Researcher: Which surface does the binder cover? The target is subunit G of carbon monoxide dehydrogenase from Nannocystis, possibly just one domain of it.

Target sequence: MPAFHLRSDWTFLAPPERLWPLIADSPQYPRWWPGFERAEQVDDDGGVVRCRVRGDFGLTLEFVQHVVVREPPRRLEFRADGDLVGRGTWALAVHGGGTRVVMLWEVDLGRAWLRTLSRLPPVKRWMARSHHRVMEQGRRSLAALLGE

Starting binder, a 65-residue minibinder: SRAERRIRFLLRLALRYARQAYRVEQRARRDGDDSEATKQKIQDLIKMSRFLLAVARDEWELANQ

Predicted structure:
Amino acid sequence: MPAFHLRSDWTFLAPPERLWPLIADSPQYPRWWPGFERAEQVDDDGGVVRCRVRGDFGLTLEFVQHVVVREPPRRLEFRADGDLVGRGTWALAVHGGGTRVVMLWEVDLGRAWLRTLSRLPPVKRWMARSHHRVMEQGRRSLAALLGE
Amino acid sequence: SRAERRIRFLLRLALRYARQAYRVEQRARRDGDDSEATKQKIQDLIKMSRFLLAVARDEWELANQ
């Protein structure tokens, strides 16, 4: 089964308690994360967020995030459905007086023509690179917000 | 080089999808077919072509850094 298994590993000087409100509040991502065009909470509980993410060269992916585990300030797990189908995990831990953040995506593409093209090795490689570019934008923006 | 071969492959494939989109559009016009299914097929083929051009551009930029 073709699946993307994508890992990002970030380190910050700030403690987890400062990072958690930024990472766990996905409706606010568009305010600071360049690749997140839209993130709209659609339920009363804050567990369902409709997202639109812009990748490289205008590729836009739309999906719904369903939070399934929320353990402040350490762990957020969610399922995704739409253009991305699968699950994501944010894990925050104390590291050297600051925080280590690990983000894991385990997803398939929900749009048939994208899934078909992603079987081509250069396309799969490009999609992984595009993901990592979006994640690096997020890291840099968080670092800036934290004064780091 | 391998990067040049990949770029050429991606460009040729993008052209194939663009040509297919054009053929489907011309057939739909000839037949008076304005169904949503046909419109979606044309849109998908155009998106596939544009996407492959974007991948090829990224490959070119990386190779010429």
């Amino acid at each position: 089964m073709p699946a993307f298994h994508l890992r990002s590993d970030w380190t910050f000087l700030a403690p987890p308690e400062r990072l958690w409100p930024l990472i766990a509040d996905s409706p606010q991502y568009p305010r600071w994360w360049p690749g997140f065009e839209r993130a709209e909470q659609v339920d009363d509980d804050g567990g369902v967020v409709r997202c639109r993410v812009r990748g490289d060269f205008g590729l836009t992916l739309e999906f719904v995030q369903h939070v399934v585990v929320r353990e402040p300030p350490r762990r957020l797990e969610f399922r995704a459905d739409g253009d991305l189908v699968g699950r994501g995990t944010w894990a925050l831990a104390v590291h050297g007086g600051g925080t280590r953040v690990v983000m894991l995506w385990e997803v398939d593409l929900g749009r048939a023509w994208l899934r078909t093209l992603s079987r081509l090795p250069p396309v799969k490689r490009w999609m992984a690179r595009s993901h990592h570019r979006v994640m690096e934008q997020g890291r840099r923006s968080l670092a800036a917000l934290l004064g780091e | 080089s391998r990067a040049e071969r990949r770029i050429r492959f991606l460009l040729r494939l993008a052209l194939r999808y663009a040509r297919q989109a054009y053929r489907v559009e011309q057939r739909a016009r000839r037949d008076g077919d304005d169904s949503e299914a046909t419109k979606q097929k044309i849109q998908d083929l155009i998106k596939m072509s544009r996407f492959l051009l974007a991948v090829a551009r990224d490959e070119w930029e990386l190779a010429n850094q």

Modeller: It covers a mostly helical patch where the target's W113, L117, P122, V123 and W126 form a hydrophobic surface, with loop residues F57 and L120 alongside and R125, R129 and R133 at one edge. The binder's second helix makes most of the contact, with help from its first. All structures and effects here come from a prediction model, and real binding may differ.

Researcher: Taking that binder as the baseline, what does L10->N + M48->F + F51->Y do?

Modeller: It is predicted to weaken binding greatly. In the baseline, the binder's L10 rests on target P122, M48 on W113 and L117, and F51 sits amid the hydrophobic patch. The variant cannot be placed reliably. Adding polar groups at two greasy sites may be costly, but the mutations cannot be separated.

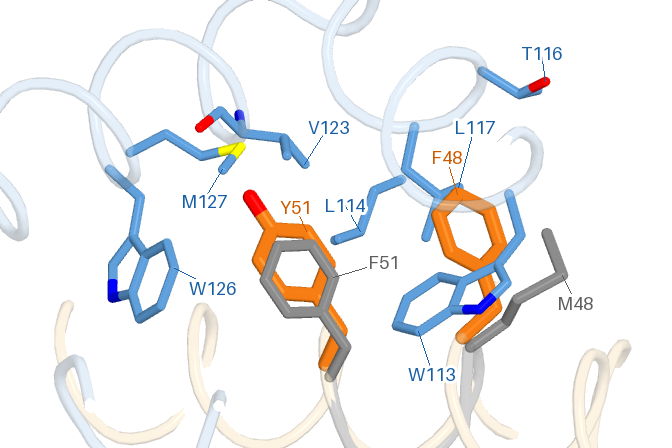
Binder mutations F51->Y and M48->F are overlaid on the earlier pose near target W113, L117 and W126, with old side chains gray, new ones orange and target residues blue. In every panel, a dashed line is a polar contact in that particular model; only those that persist from model to model count as bonds in the text.

Researcher: What about Y17->K + K47->Y + R57->M?

Modeller: Predicted binding weakens. On the binder, Y47 keeps the contact with target W113, reaches L59 and hydrogen-bonds to the backbone of T60, while M57 still meets target F57. However, K17 gives up the tyrosine's contact with target L117. Binder M48 loses L117 too, and E59 loses its salt bridge to target R129. These losses seem to outweigh the gains.

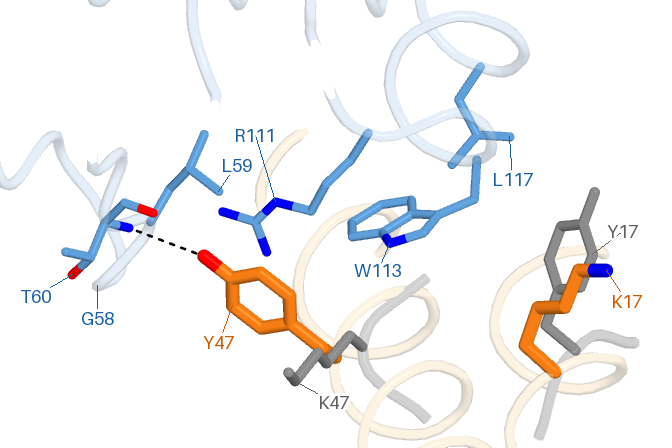
Binder mutations K47->Y and Y17->K are shown with target L59, T60, W113 and L117.

Researcher: And L10->F + M48->I?

Modeller: This pair is also expected to weaken binding. The binder's F10 adds target V123 to its contact with P122, and I48 touches W113 and L117 as methionine does. Elsewhere some contacts form, but binder F9 leaves target L120 and binder D44 leaves W113. The new shapes may shift how the helices sit.

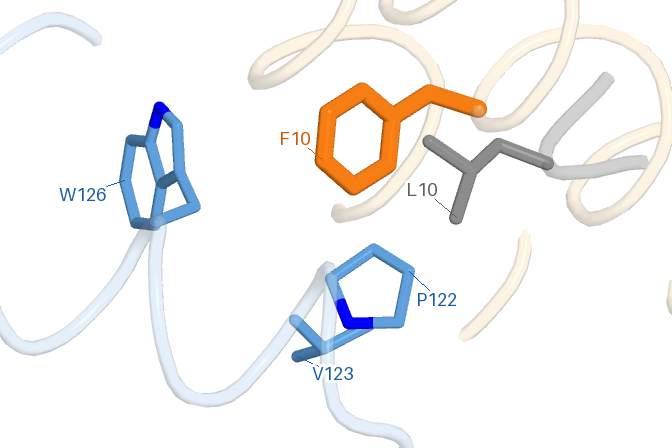
Binder mutation L10->F is shown beside target P122, V123 and W126.

Researcher: How does F51->Y + L62->V fare?

Modeller: The model predicts much weaker binding. Binder Y51 has the same neighbours as the phenylalanine, but brings a hydroxyl into hydrophobic surroundings, which is probably unfavorable. The shorter V62 no longer reaches target R129, and binder D58 loses its salt bridge to R133, though it gains a hydrogen bond to W126. Either mutation could be responsible.

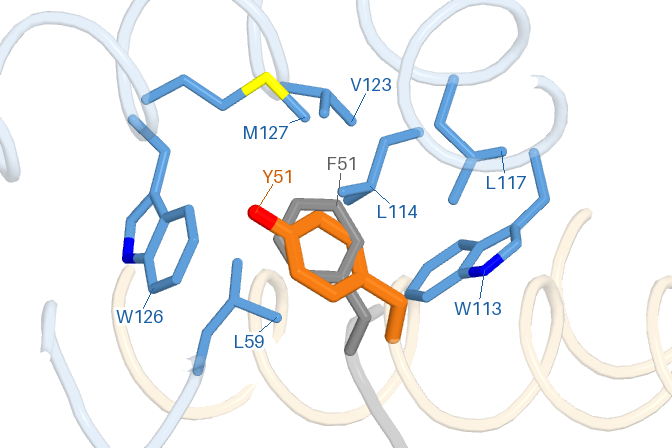
Binder mutation F51->Y is shown among target L59, W113, L114, L117, V123, W126 and M127.

Researcher: What happens with D44->K + M48->I?

Modeller: Binding is predicted to weaken sharply. Both binder positions lie against target W113 in the baseline, and the variant has no dependable placement. Since I48 is compatible with a defined pose when paired with F10, suspicion falls on the charge reversal at 44, though that is an inference.

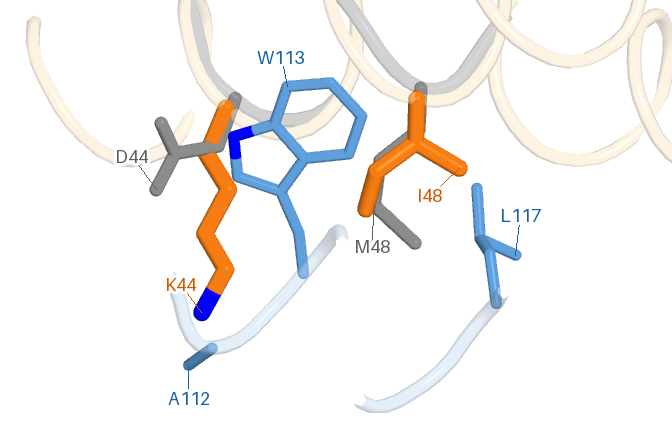
Binder mutations M48->I and D44->K are overlaid on the earlier pose near target A112, W113 and L117.

Researcher: And M48->Q + D58->E + L62->F?

Modeller: A large loss of binding is predicted. The baseline's D58 pairs with target R129 and R133, and its L62 leans on R129. Glutamate keeps the charge but lengthens the reach, phenylalanine adds bulk, and Q48 puts an amide where methionine covers target W113 and L117. The model finds no convincing arrangement, so the cause stays open.

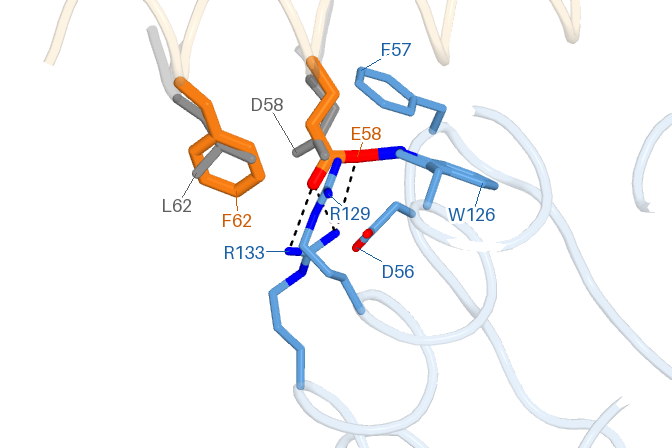
Binder mutations D58->E and L62->F are shown with target F57, W126, R129 and R133.

Researcher: What does T38->A + M48->A + D58->S do?

Modeller: It is predicted to strengthen binding, and becomes the baseline. The contacts do not explain why. Binder position 38 stays off the interface, A48 keeps target W113 but loses L117, and S58 only grazes W126 and R129, giving up the aspartate's salt bridges. Binder K47 also ends up near the like-charged target R111. Smaller side chains may let the helix settle better, and alanine favors helices, but no single mutation can take the credit.

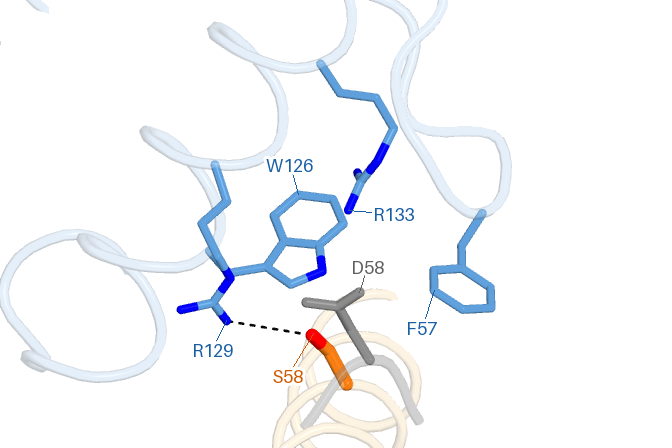
Binder mutation D58->S is shown with target F57, W126, R129 and R133.

Researcher: From there, what about V55->A + E59->L?

Modeller: Predicted binding falls steeply. In the baseline, binder V55 nestles against target V123 and W126, and E59 forms salt bridges with R125 and R129. Alanine offers less hydrophobic surface and leucine cannot pair with arginine, which may be why the variant has no reliable pose.

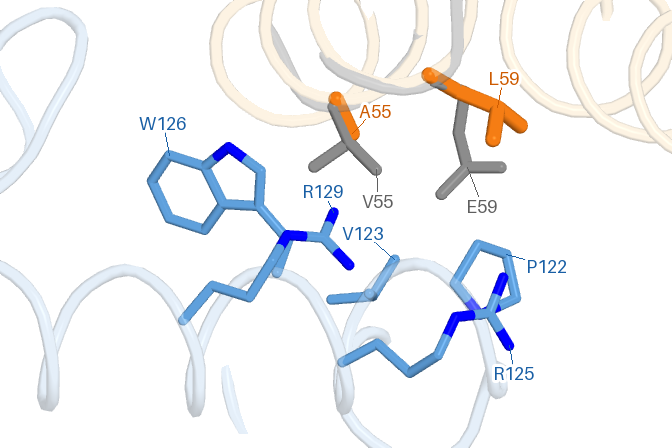
Binder mutations V55->A and E59->L are overlaid on the earlier pose near target V123, R125, W126 and R129.

Researcher: And A48->L + F51->M + L52->S?

Modeller: These are expected to weaken binding severely. They rework the binder's hydrophobic center, adding bulk beside target W113, replacing the central ring with a flexible chain, and putting a small polar group where L52 covers target L117. The resulting placement is too uncertain to read contacts from.

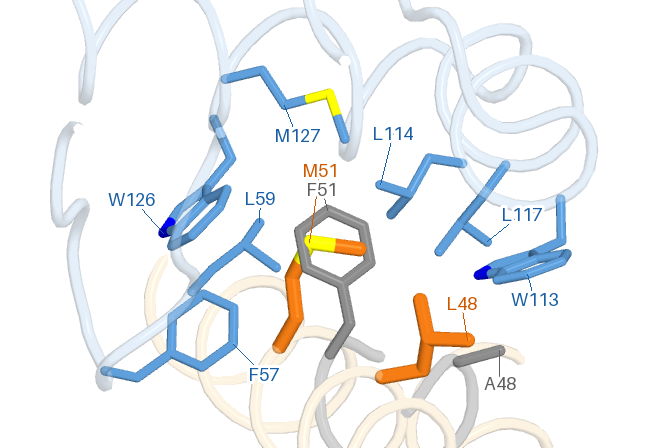
Binder mutations F51->M and A48->L are shown with target W113, L114, L117 and W126.

Researcher: How about L52->Q + V55->L + L62->T?

Modeller: Again the prediction is far weaker binding, this time in a different pose. Binder residues 52 and 55 leave target L117, V123 and W126. Instead, Q52 brushes target H66, L55 lies against V68, and T62 has no consistent partner. A polar residue at 52 and a larger one at 55 plausibly spoil the original fit.

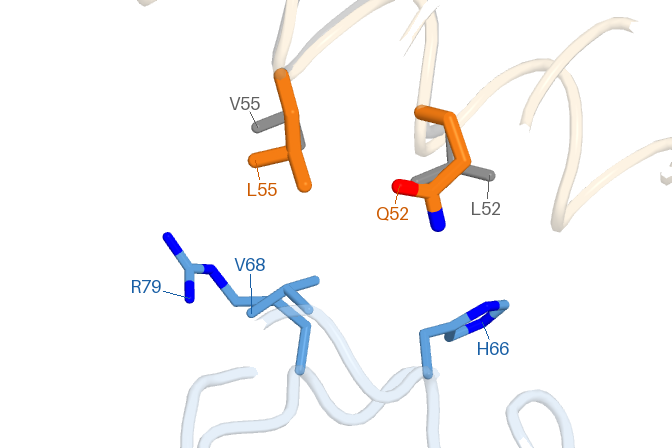
Binder mutations V55->L and L52->Q are shown with target H66, V68 and R79, the old binder overlaid on the new pose.

Researcher: What is the effect of R57->M + E59->Q?

Modeller: The pair is predicted to weaken binding. Binder M57 loses the contact that arginine makes with target F57. Q59 is about the size of glutamate but neutral, so the salt bridges to target R125 and R129 go, leaving a faint touch on P122. With the earlier leucine variant, this suggests that the charge at 59 matters, although neither changes it alone.

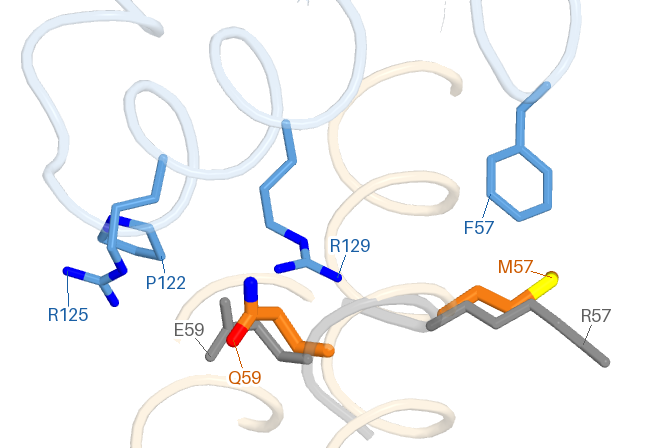
Binder mutations E59->Q and R57->M are shown with target F57, P122, R125 and R129.

Researcher: And L52->M + A54->L + R57->Q?

Modeller: Weaker binding is expected. Binder M52 keeps target L117 and adds V123, and L54 touches target F57 as alanine does. But Q57 lets go of F57, and the binder's central F51 loses L117. The extra bulk may disturb the seating of the helix.

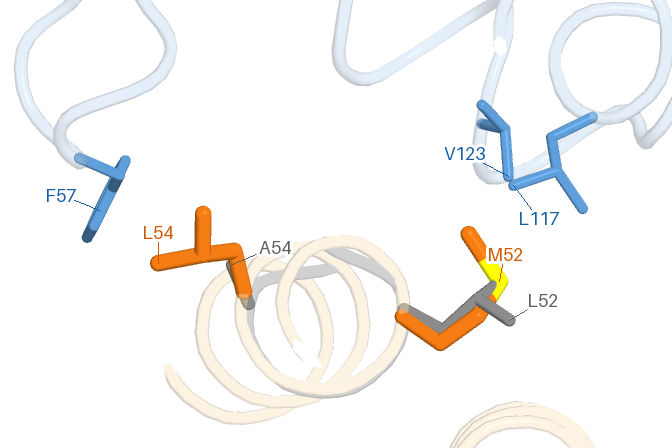
Binder mutations L52->M and A54->L are shown with target F57, L117 and V123.

Researcher: What about L11->R + Q26->R + K47->S?

Modeller: This variant is predicted to strengthen binding and is carried forward as the baseline. Binder positions 11 and 26 make no lasting contact with the target, before or after. S47 still touches target W113, without the lysine's positive charge near R111. Relief of that repulsion is a plausible reason, though the new arginines could contribute indirectly.

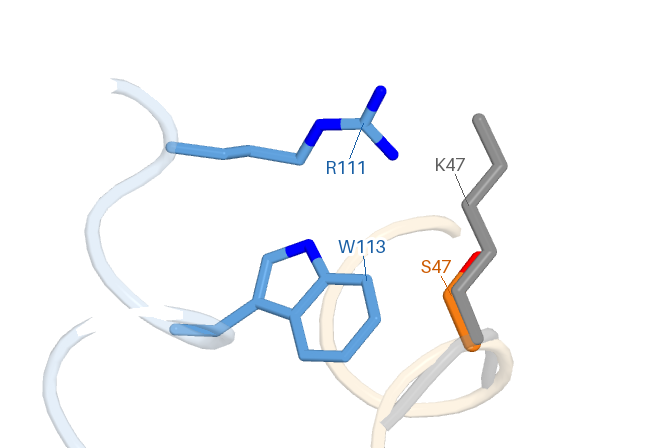
Binder mutation K47->S is shown beside target R111 and W113.

Researcher: How does L13->W + D44->W + A54->Q do?

Modeller: It is predicted to weaken binding substantially. The binder's W13 turns a glancing contact with target L120 into a firm one, W44 reaches T116 as well as W113, and Q54 stays on F57. Yet binder A48 moves from target W113 to L117, and V55 loses V123. The large rings may gain contact at the edges while displacing the center.

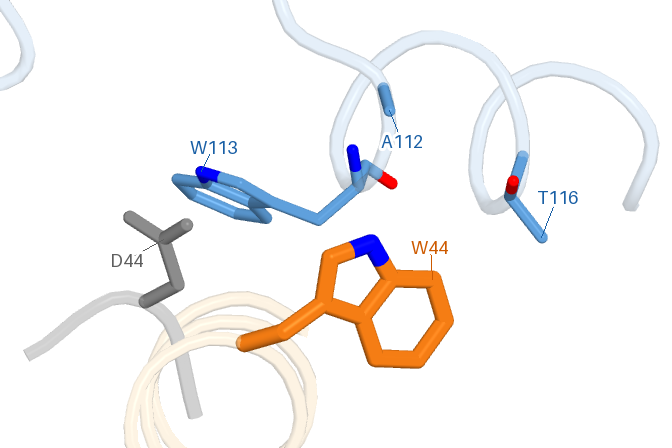
Binder mutation D44->W is shown with target A112, W113 and T116.

Researcher: And F9->V + L13->I + A48->K?

Modeller: The computed result is much weaker binding. Binder V9 loses the phenylalanine's contact with target L120, and I13 only skims that residue. K48 touches target W113, but binder D44 and S47 both lose it, and Y17 comes away from L117. A long, charged chain at 48 may crowd its neighbours off the tryptophan.

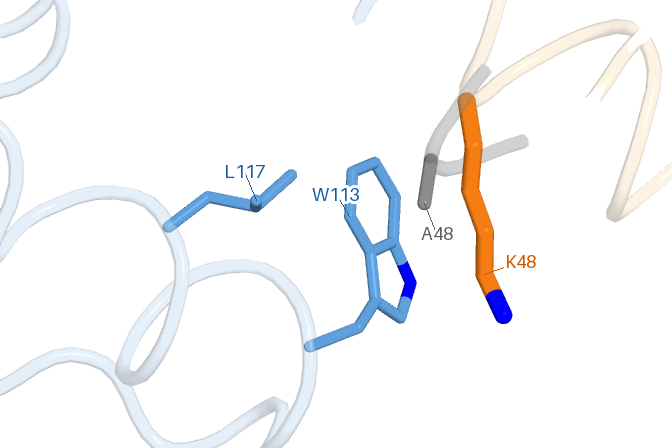
Binder mutation A48->K is shown beside target W113 and L117.

Researcher: What does F51->L + A54->I do?

Modeller: Together they are predicted to strengthen binding, giving a new baseline. Binder L51 keeps target W113, L117 and W126, but gives up the phenylalanine's contacts with L59, L114, V123 and M127. I54 adds W126 to its contact with target F57, and binder V55 gains P122. Shrinking one side chain while enlarging another a helical turn away may fit the surface better, though neither mutation is seen alone.

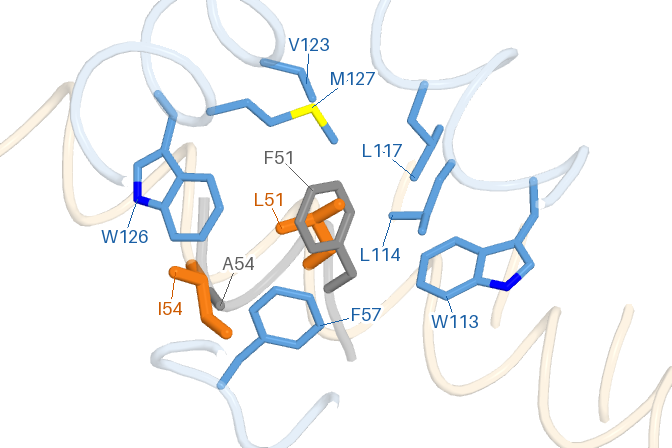
Binder mutations F51->L and A54->I are shown with target F57, W113, L117 and W126.

Researcher: Which design comes out best overall?

Modeller: That one, with a confidently modelled interface and predicted binding far stronger than at the start. It carries L11->R + Q26->R + T38->A + K47->S + M48->A + F51->L + A54->I + D58->S.

Final binder: SRAERRIRFLRRLALRYARQAYRVERRARRDGDDSEAAKQKIQDLISASRLLLIVARSEWELANQ

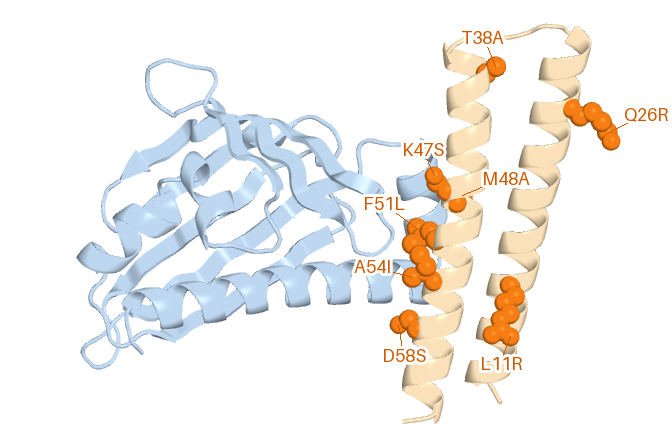
The whole final complex is shown with the target pale blue, the binder pale orange and the side chains that differ from the start as orange spheres.

Researcher: So what does this target want from a binder?

Modeller: The predictions favor a medium-sized aliphatic core on the binder's second helix: L51, L52, I54 and V55 against target F57, W113, L117, P122, V123 and W126. Around target W113 they favor small side chains, with binder S47 and A48 beside a D44 that hydrogen-bonds to the tryptophan. At the basic edge, binder E59 pairs with target R125 and R129, while S58 hydrogen-bonds to R129. On the first helix, F9, L10 and Y17 supply hydrophobic cover for target L120, P122 and L117 respectively.

They disfavor tyrosine at binder position 51, polar residues at 52, resizing V55, neutralizing E59, replacing R57, bulk at 44 or 48, and positive charge around target W113 and R111. Every variant combines mutations, so these preferences are inferences, but the predictions repeatedly favor a well-seated helix over extra contacts.